Student: The target is a glyoxalase from Actinomycetes: MTTLYVLDIPEFDDLVRVARDTGYGIRSAGDYVEVTADGPLVLARDAVGARPAIWFAALTGGYSGRLVHLDEDELCLDEG

The starting binder is a nanobody: QVQLVESGGGLVQAGGSLRLSCAASGFTFKATYYYWYRQAPGKEREWVAAISLRGSTTRYADSVKGRFTISRDNAKNTVYLQMNSLKPEDTAVYYCNVLVIIDSYSQKHYWGQGTQVTVSA

The two are predicted to dock like this:
């Protein structure tokens, strides 16, 4: 189980919506939204539509598992 | 329209091998990852293996590491799962899945219909 903890602020609403629509698990947990996947958790920047400042801040809330990459094209976490 | 068709399932004795195939077609959008999942009777669907289309990275669930190998034939848009040293607990319906970028507002997992694998003691 791979988890991304997204800060619950308006700047990340599109990221959370895309994650939900992708089929990842979504749960509000106080100051952040937990996004969960069984296996690799993958978000394409083009699918999220985020400006660079928002995109590269996506890991601010932390994550569980292993960071494979976060670059201008893709965020990928998998089970470590 | 995206279509995934699994094949290669069947009945096999414990210790045996099977090779599953997943033929993918209908992409007008960029695929990023292929996955294999499985669902045993009365259990939740679980992830088995994944292959990234970036950098040829492969990943496996702990329960199958060393026994299963995911691979891809780039020319055929086909993904394989080579399953060796099969155990009765590997009995399940196996599903192929692909993650596709649709546009600047969406990405989507597409699922195949599944293929049954049955491993007898």
């Amino acid at each position: 189980m791979t988890t991304l903890y997204v800060l619950d602020i308006p700047e990340f609403d599109d990221l959370v919506r895309v994650a939900r629509d992708t089929g990842y698990g979504i749960r509000s947990a106080g100051d952040y939204v937990e996004v969960t996947a069984d296996g690799p958790l993958v978000l394409a920047r083009d699918a999220v539509g985020a400006r660079p400042a928002i995109w590269f801040a996506a890991l601010t809330g932390g994550y569980s598992g292993r960071l494979v990459h976060l670059d201008e094209d893709e965020l990928c976490l998998d089970e470590g | 329209q995206v279509q995934l068709v699994e094949s290669g399932g069947g009945l096999v004795q414990a210790g045996g091998s099977l090779r599953l195939s997943c033929a993918a077609s209908g992409f007008t959008f960029k695929a990023t990852y292929y996955y294999w999942y499985r669902q045993a009777p009365g259990k939740e669907r679980e992830w088995v293996a994944a292959i990234s289309l970036r950098g040829s990275t492969t990943r496996y669930a702990d329960s199958v590491k060393g026994r299963f190998t995911i691979s891809r034939d780039n020319a055929k848009n086909t993904v394989y799962l080579q399953m060796n040293s099969l155990k009765p607990e590997d009995t399940a319906v196996y599903y192929c899945n692909v993650l596709v970028i649709i546009d600047s507002y969406s990405q989507k997992h597409y699922w195949g219909q599944g293929t049954q694998v049955t491993v007898s003691a």

How does it sit?

Tutor: Every structure and outcome here is a computed prediction, and none comes from an assay. Numbering is sequential along each chain, not an antibody scheme. The binder's CDR3 lies against target Val18, Thr22 and Val42 to Ala47, with its Gln107 hydrogen-bonding to both side chain and backbone. Binder Tyr35, Trp47 and Ala50 surround target Pro40, while CDR2's Arg54 and Arg59 reach acidic target residues. Each mutant is compared with the best design so far, the reference.

Student: Is it true that T32L in CDR1 is predicted to bind more poorly?

Tutor: No, more strongly, so it becomes the reference. Threonine grazed target Glu74; leucine grazes Ala44. Glu74 trades its salt bridge with binder Arg54 for a hydrogen bond and packing with binder Tyr33, so the benefit may be indirect.

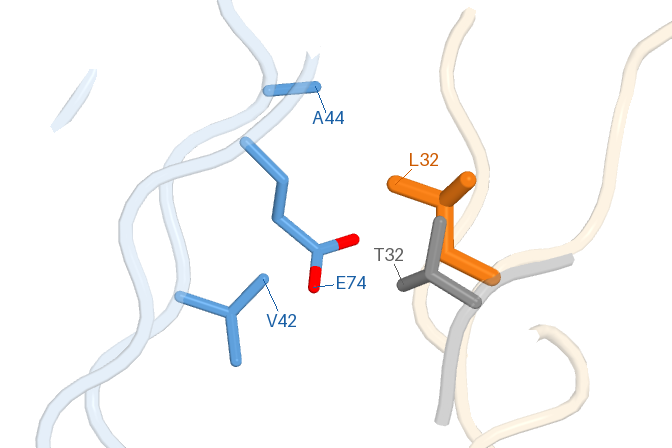
T32L near target Val42, Ala44 and Glu74, with the old side chain gray, the new orange and target residues blue. These views use one predicted model apiece and draw its polar contacts as dashes; the text counts only contacts that most of the models share.

Student: If CDR3 carried L99N, D103K, S104R and S106R, would predicted binding strengthen?

Tutor: No, it would weaken. Binder Asn99 replaces hydrophobic packing on target Val42 with hydrogen bonds to its backbone and Tyr24. Binder Lys103 and Arg104 find no steady partner, and Arg106 loses the backbone bond to target Ala47. No single change can be blamed.

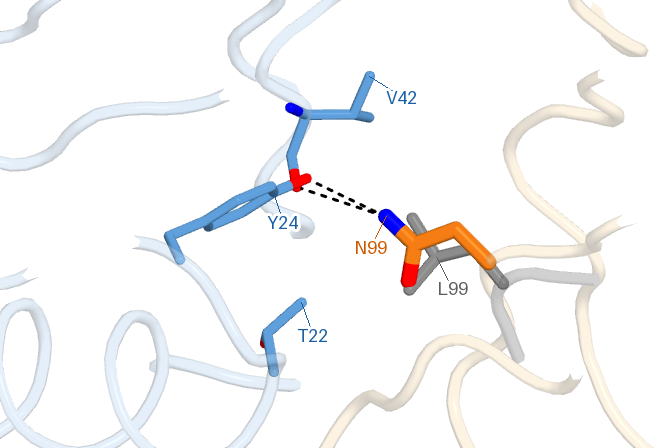
L99N near target Thr22, Tyr24 and Val42.

Student: Is G55D in CDR2 modelled to bind more tightly or more loosely?

Tutor: More tightly, and it is kept. Neither glycine nor aspartate steadily touches the target, so contacts don't explain the gain.

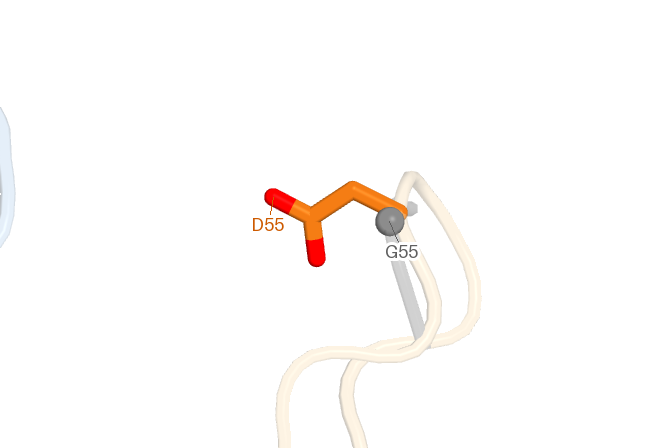
G55D, with no target residue close enough to draw.

Student: Should I expect S104T to leave binding intact?

Tutor: Yes, essentially intact, and serine stays. Both residues only brush the target around Asp46 and Ala47. Binder Tyr105 gains backbone bonds to that pair, without evident benefit.

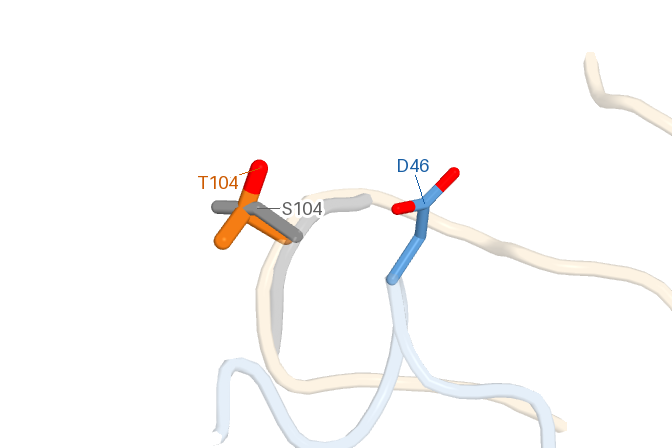
S104T near target Asp46.

Student: Do L32M, R54Y, D103E and Y105R tighten or loosen the modelled complex?

Tutor: They loosen it. Binder Met32 packs on target Ala44, but Tyr54 gives up arginine's contacts with target His69 and Asp71 for Asp73. Binder Glu103 has no steady contact, and Arg105 keeps its backbone bond to target Arg17 while bringing like charges close. The lost Asp71 salt bridge is one plausible cause.

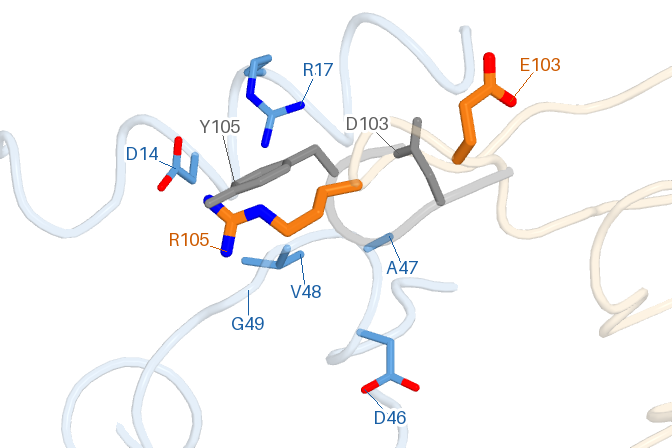
Y105R and D103E near target Arg17 and Asp46 to Gly49.

Student: Is L32M alone a predicted improvement?

Tutor: Neither better nor worse, so leucine stays. Methionine packs on target Ala44 and Glu74, where leucine only grazed Ala44. That suggests the previous loss came from the other changes.

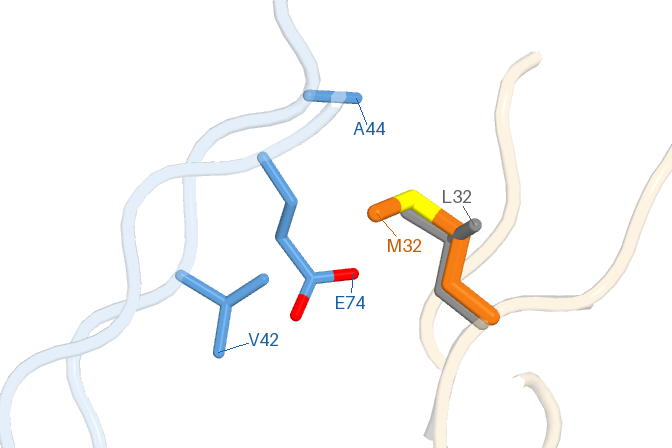
L32M near target Val42, Ala44 and Glu74.

Student: Am I right that L99D, I101P, D103G and S104V are predicted to bind more poorly?

Tutor: Yes, far more poorly, with no reliable placement on the target. Binder Leu99 and Ile101 had covered target Val42 and Ala44. A charge and a backbone-constraining proline probably suit that nonpolar strand badly, though neither is isolated.

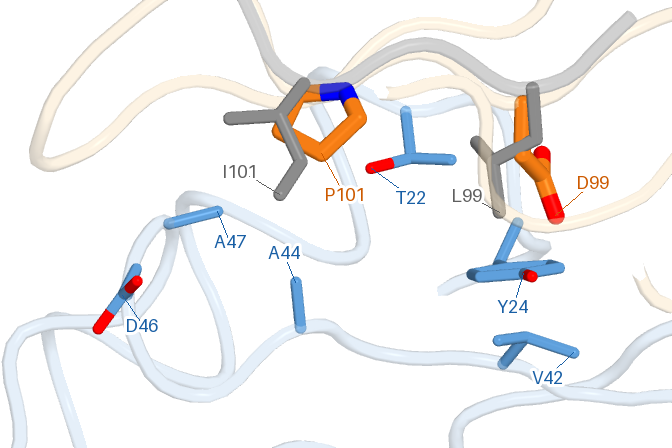
L99D and I101P near target Tyr24, Val42 and Ala44.

Student: With Y33V, R59Y, L99R and H109R, would computed binding get stronger?

Tutor: No, much weaker, and the binding arrangement is uncertain. The original side chains packed on target Val42 and Thr22 and bonded to Glu74 and Asp78. Tyrosine cannot replace binder Arg59's salt bridge, and the new arginines may fit poorly where uncharged residues packed.

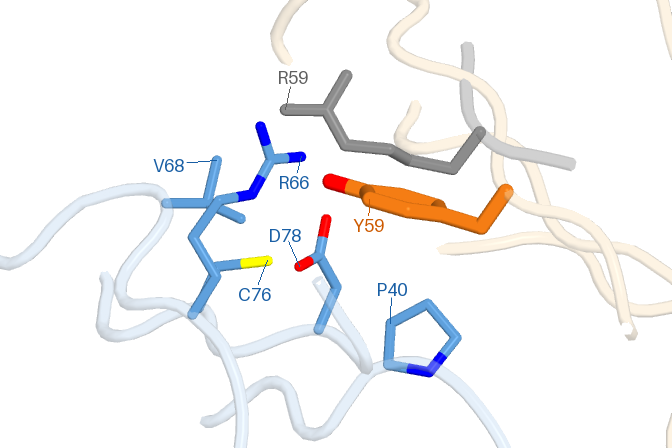
R59Y near target Pro40, Arg66, Val68 and Asp78.

Student: Does S106N make the predicted grip tighter or looser?

Tutor: Neither, and it is not kept. Asparagine retains serine's backbone bond to target Ala47 and adds a hydrogen bond to Arg17, which may merely replace one with water.

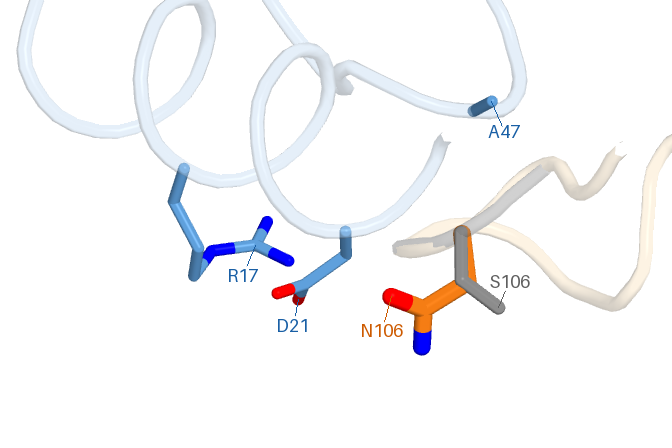
S106N near target Arg17, Asp21 and Ala47.

Student: Should I expect L99F to alter binding?

Tutor: It should stay about the same, so leucine remains. Phenylalanine also packs on target Val42, which appears to accept either hydrophobe. Elsewhere, binder Arg54 gains a salt bridge to target Asp73, while binder Trp47 loses target Asp38.

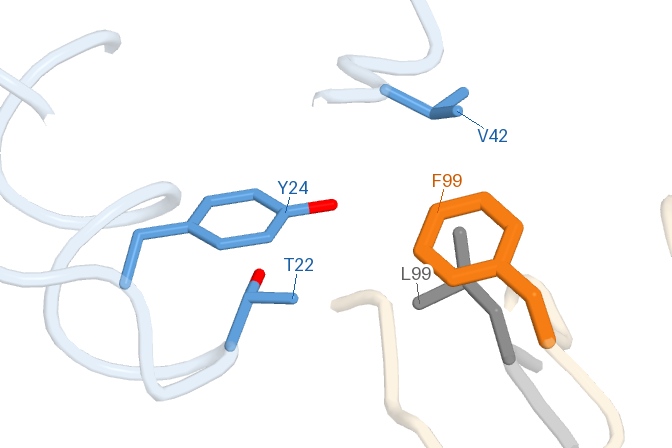
L99F near target Thr22, Tyr24 and Val42.

Student: Does Y105L tighten or loosen the modelled complex?

Tutor: Neither, and tyrosine stays. The bond to target Arg17 comes from the binder's backbone, so leucine makes it too, and the ring seems dispensable.

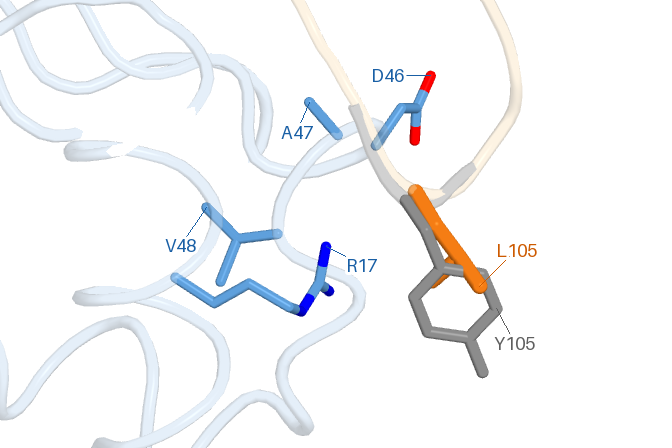
Y105L near target Arg17 and Asp46 to Val48.

Student: Is H109M in CDR3 a predicted improvement?

Tutor: Yes, and it joins the reference. Histidine packed on target Thr22; methionine also reaches Tyr24. A flexible, nonpolar chain plausibly fits that ring better, even though binder Gln107 loses its backbone bond to Thr22.

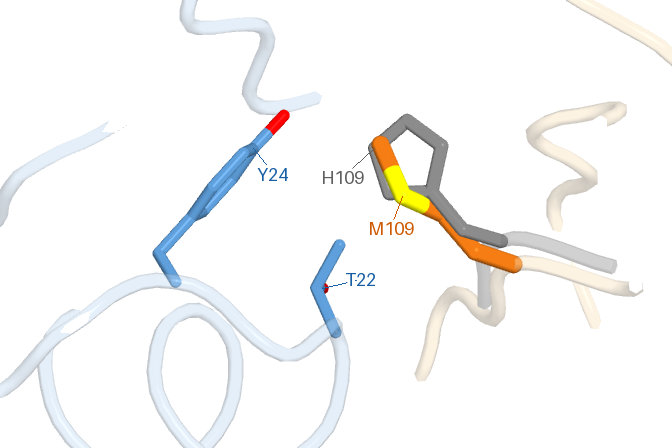
H109M near target Thr22 and Tyr24.

Student: Is it true that Y35Q, I101V, S104T and Q107H are predicted to weaken binding?

Tutor: Yes, greatly. Binder Gln35 loses tyrosine's packing and hydrogen bond at target Pro40, and the smaller Val101 only skims target Ala44. Binder His107 still packs but drops the bond to target Val42's backbone. S104T was harmless earlier, so the other changes are likelier causes.

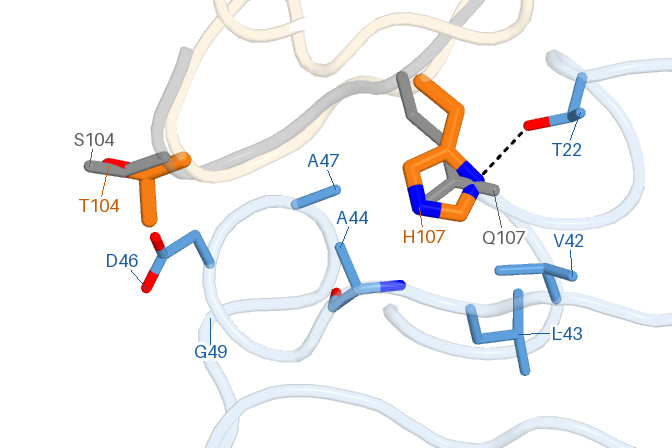
Q107H and S104T near target Thr22, Val42 to Ala44, and Asp46.

Student: If the binder carried R54H, would predicted binding strengthen?

Tutor: No, it would weaken sharply. Arginine bonded to and packed on target His69 and formed a salt bridge with Asp71; histidine just brushes Glu74. Shorter and mostly uncharged, it probably cannot serve this acidic patch. Binder Tyr35 also loses its bond to target Pro40.

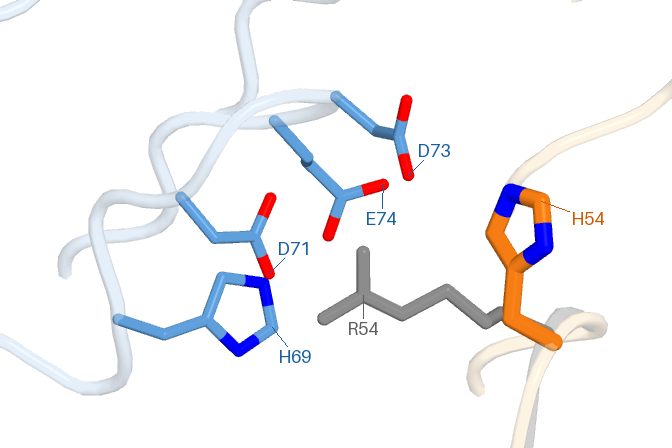
R54H near target His69, Asp71, Asp73 and Glu74.

Student: Do D103G, Y105R, S106T and K108R give tighter or looser computed binding?

Tutor: Tighter, and all are carried forward. Binder Thr106 exchanges the backbone bond with target Ala47 for hydrogen bonding and packing on Asp21. Binder Arg108 now grazes target Asp21 and Thr22, and Gln107 regains its backbone bond to Thr22. Binder Arg105 keeps the bond to target Arg17, while Gly103 makes no steady contact. Engaging the target's helix may help, but the credit belongs to the group.

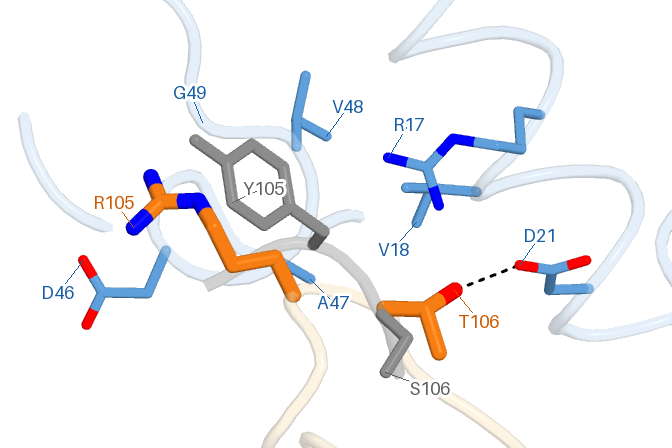
Y105R and S106T near target Arg17, Val18, Asp21 and Ala47.

Student: Should I expect R59K to change binding or leave it intact?

Tutor: Leave it about intact, and arginine stays. Lysine preserves the packing on target Pro40, Val68 and Asp78 and the Asp78 salt bridge, despite nearing positive Arg66. Either long, positive side chain seems adequate.

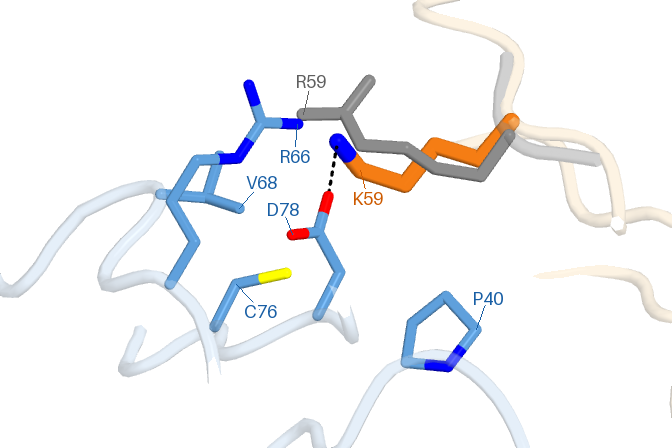
R59K near target Pro40, Arg66, Val68 and Asp78.

Student: Do Y35I, R105P, T106S and Q107H tighten or loosen the modelled complex?

Tutor: They loosen it severely, leaving no trustworthy arrangement to inspect. The replaced residues held target Pro40, Arg17, Asp21 and the groove by Thr22, and proline lacks a backbone hydrogen to donate. Both mutants altering binder Tyr35 and Gln107 fare badly, but their roles cannot be separated.

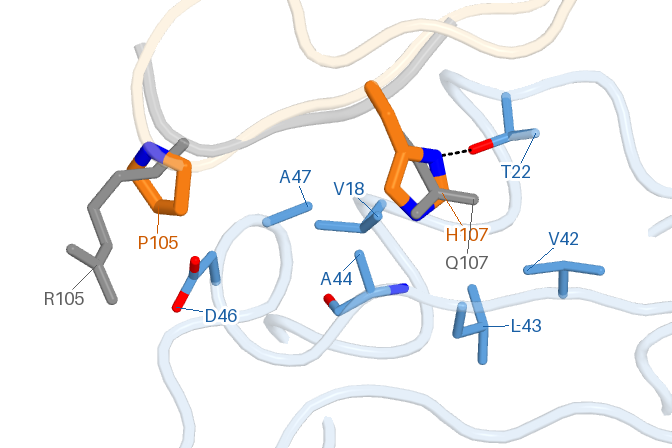
Q107H and R105P near target Val18, Thr22, Ala44 and Ala47.

Student: Which design is best overall?

Tutor: The one carrying T32L, G55D, D103G, Y105R, S106T, K108R and H109M. It is predicted to bind far better than the start, with a confidently modelled interface: QVQLVESGGGLVQAGGSLRLSCAASGFTFKALYYYWYRQAPGKEREWVAAISLRDSTTRYADSVKGRFTISRDNAKNTVYLQMNSLKPEDTAVYYCNVLVIIGSRTQRMYWGQGTQVTVSA

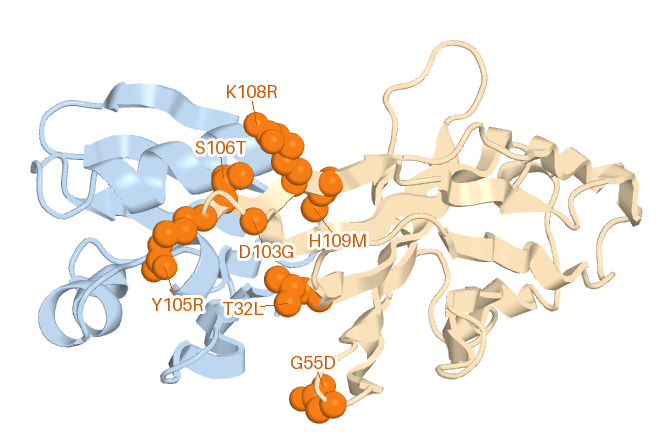
The final complex, target pale blue and binder pale orange, with side chains that differ from the start as orange spheres.

Student: What does this target want from a binder?

Tutor: The predictions favor long, positive side chains at binder positions 54 and 59, facing target Asp71 and Asp78: arginine at 54, arginine or lysine at 59. They favor hydrophobes at binder 99 and 101 over target Val42 and Ala44, and methionine at 109 against target Thr22 and Tyr24.

The best design also keeps binder Tyr33 on target Val42 and Glu74, Tyr35 and Trp47 around target Pro40, Gln107 bonded between the target's helix and strand, and Thr106 on target Asp21, though their individual worth is untested. Binder positions 104 and 105 tolerate some variation.

The predictions disfavor histidine at binder 54 and, less certainly because the changes came in groups, polar or charged residues at 99, proline at 101 or 105, and replacing Tyr35 and Gln107.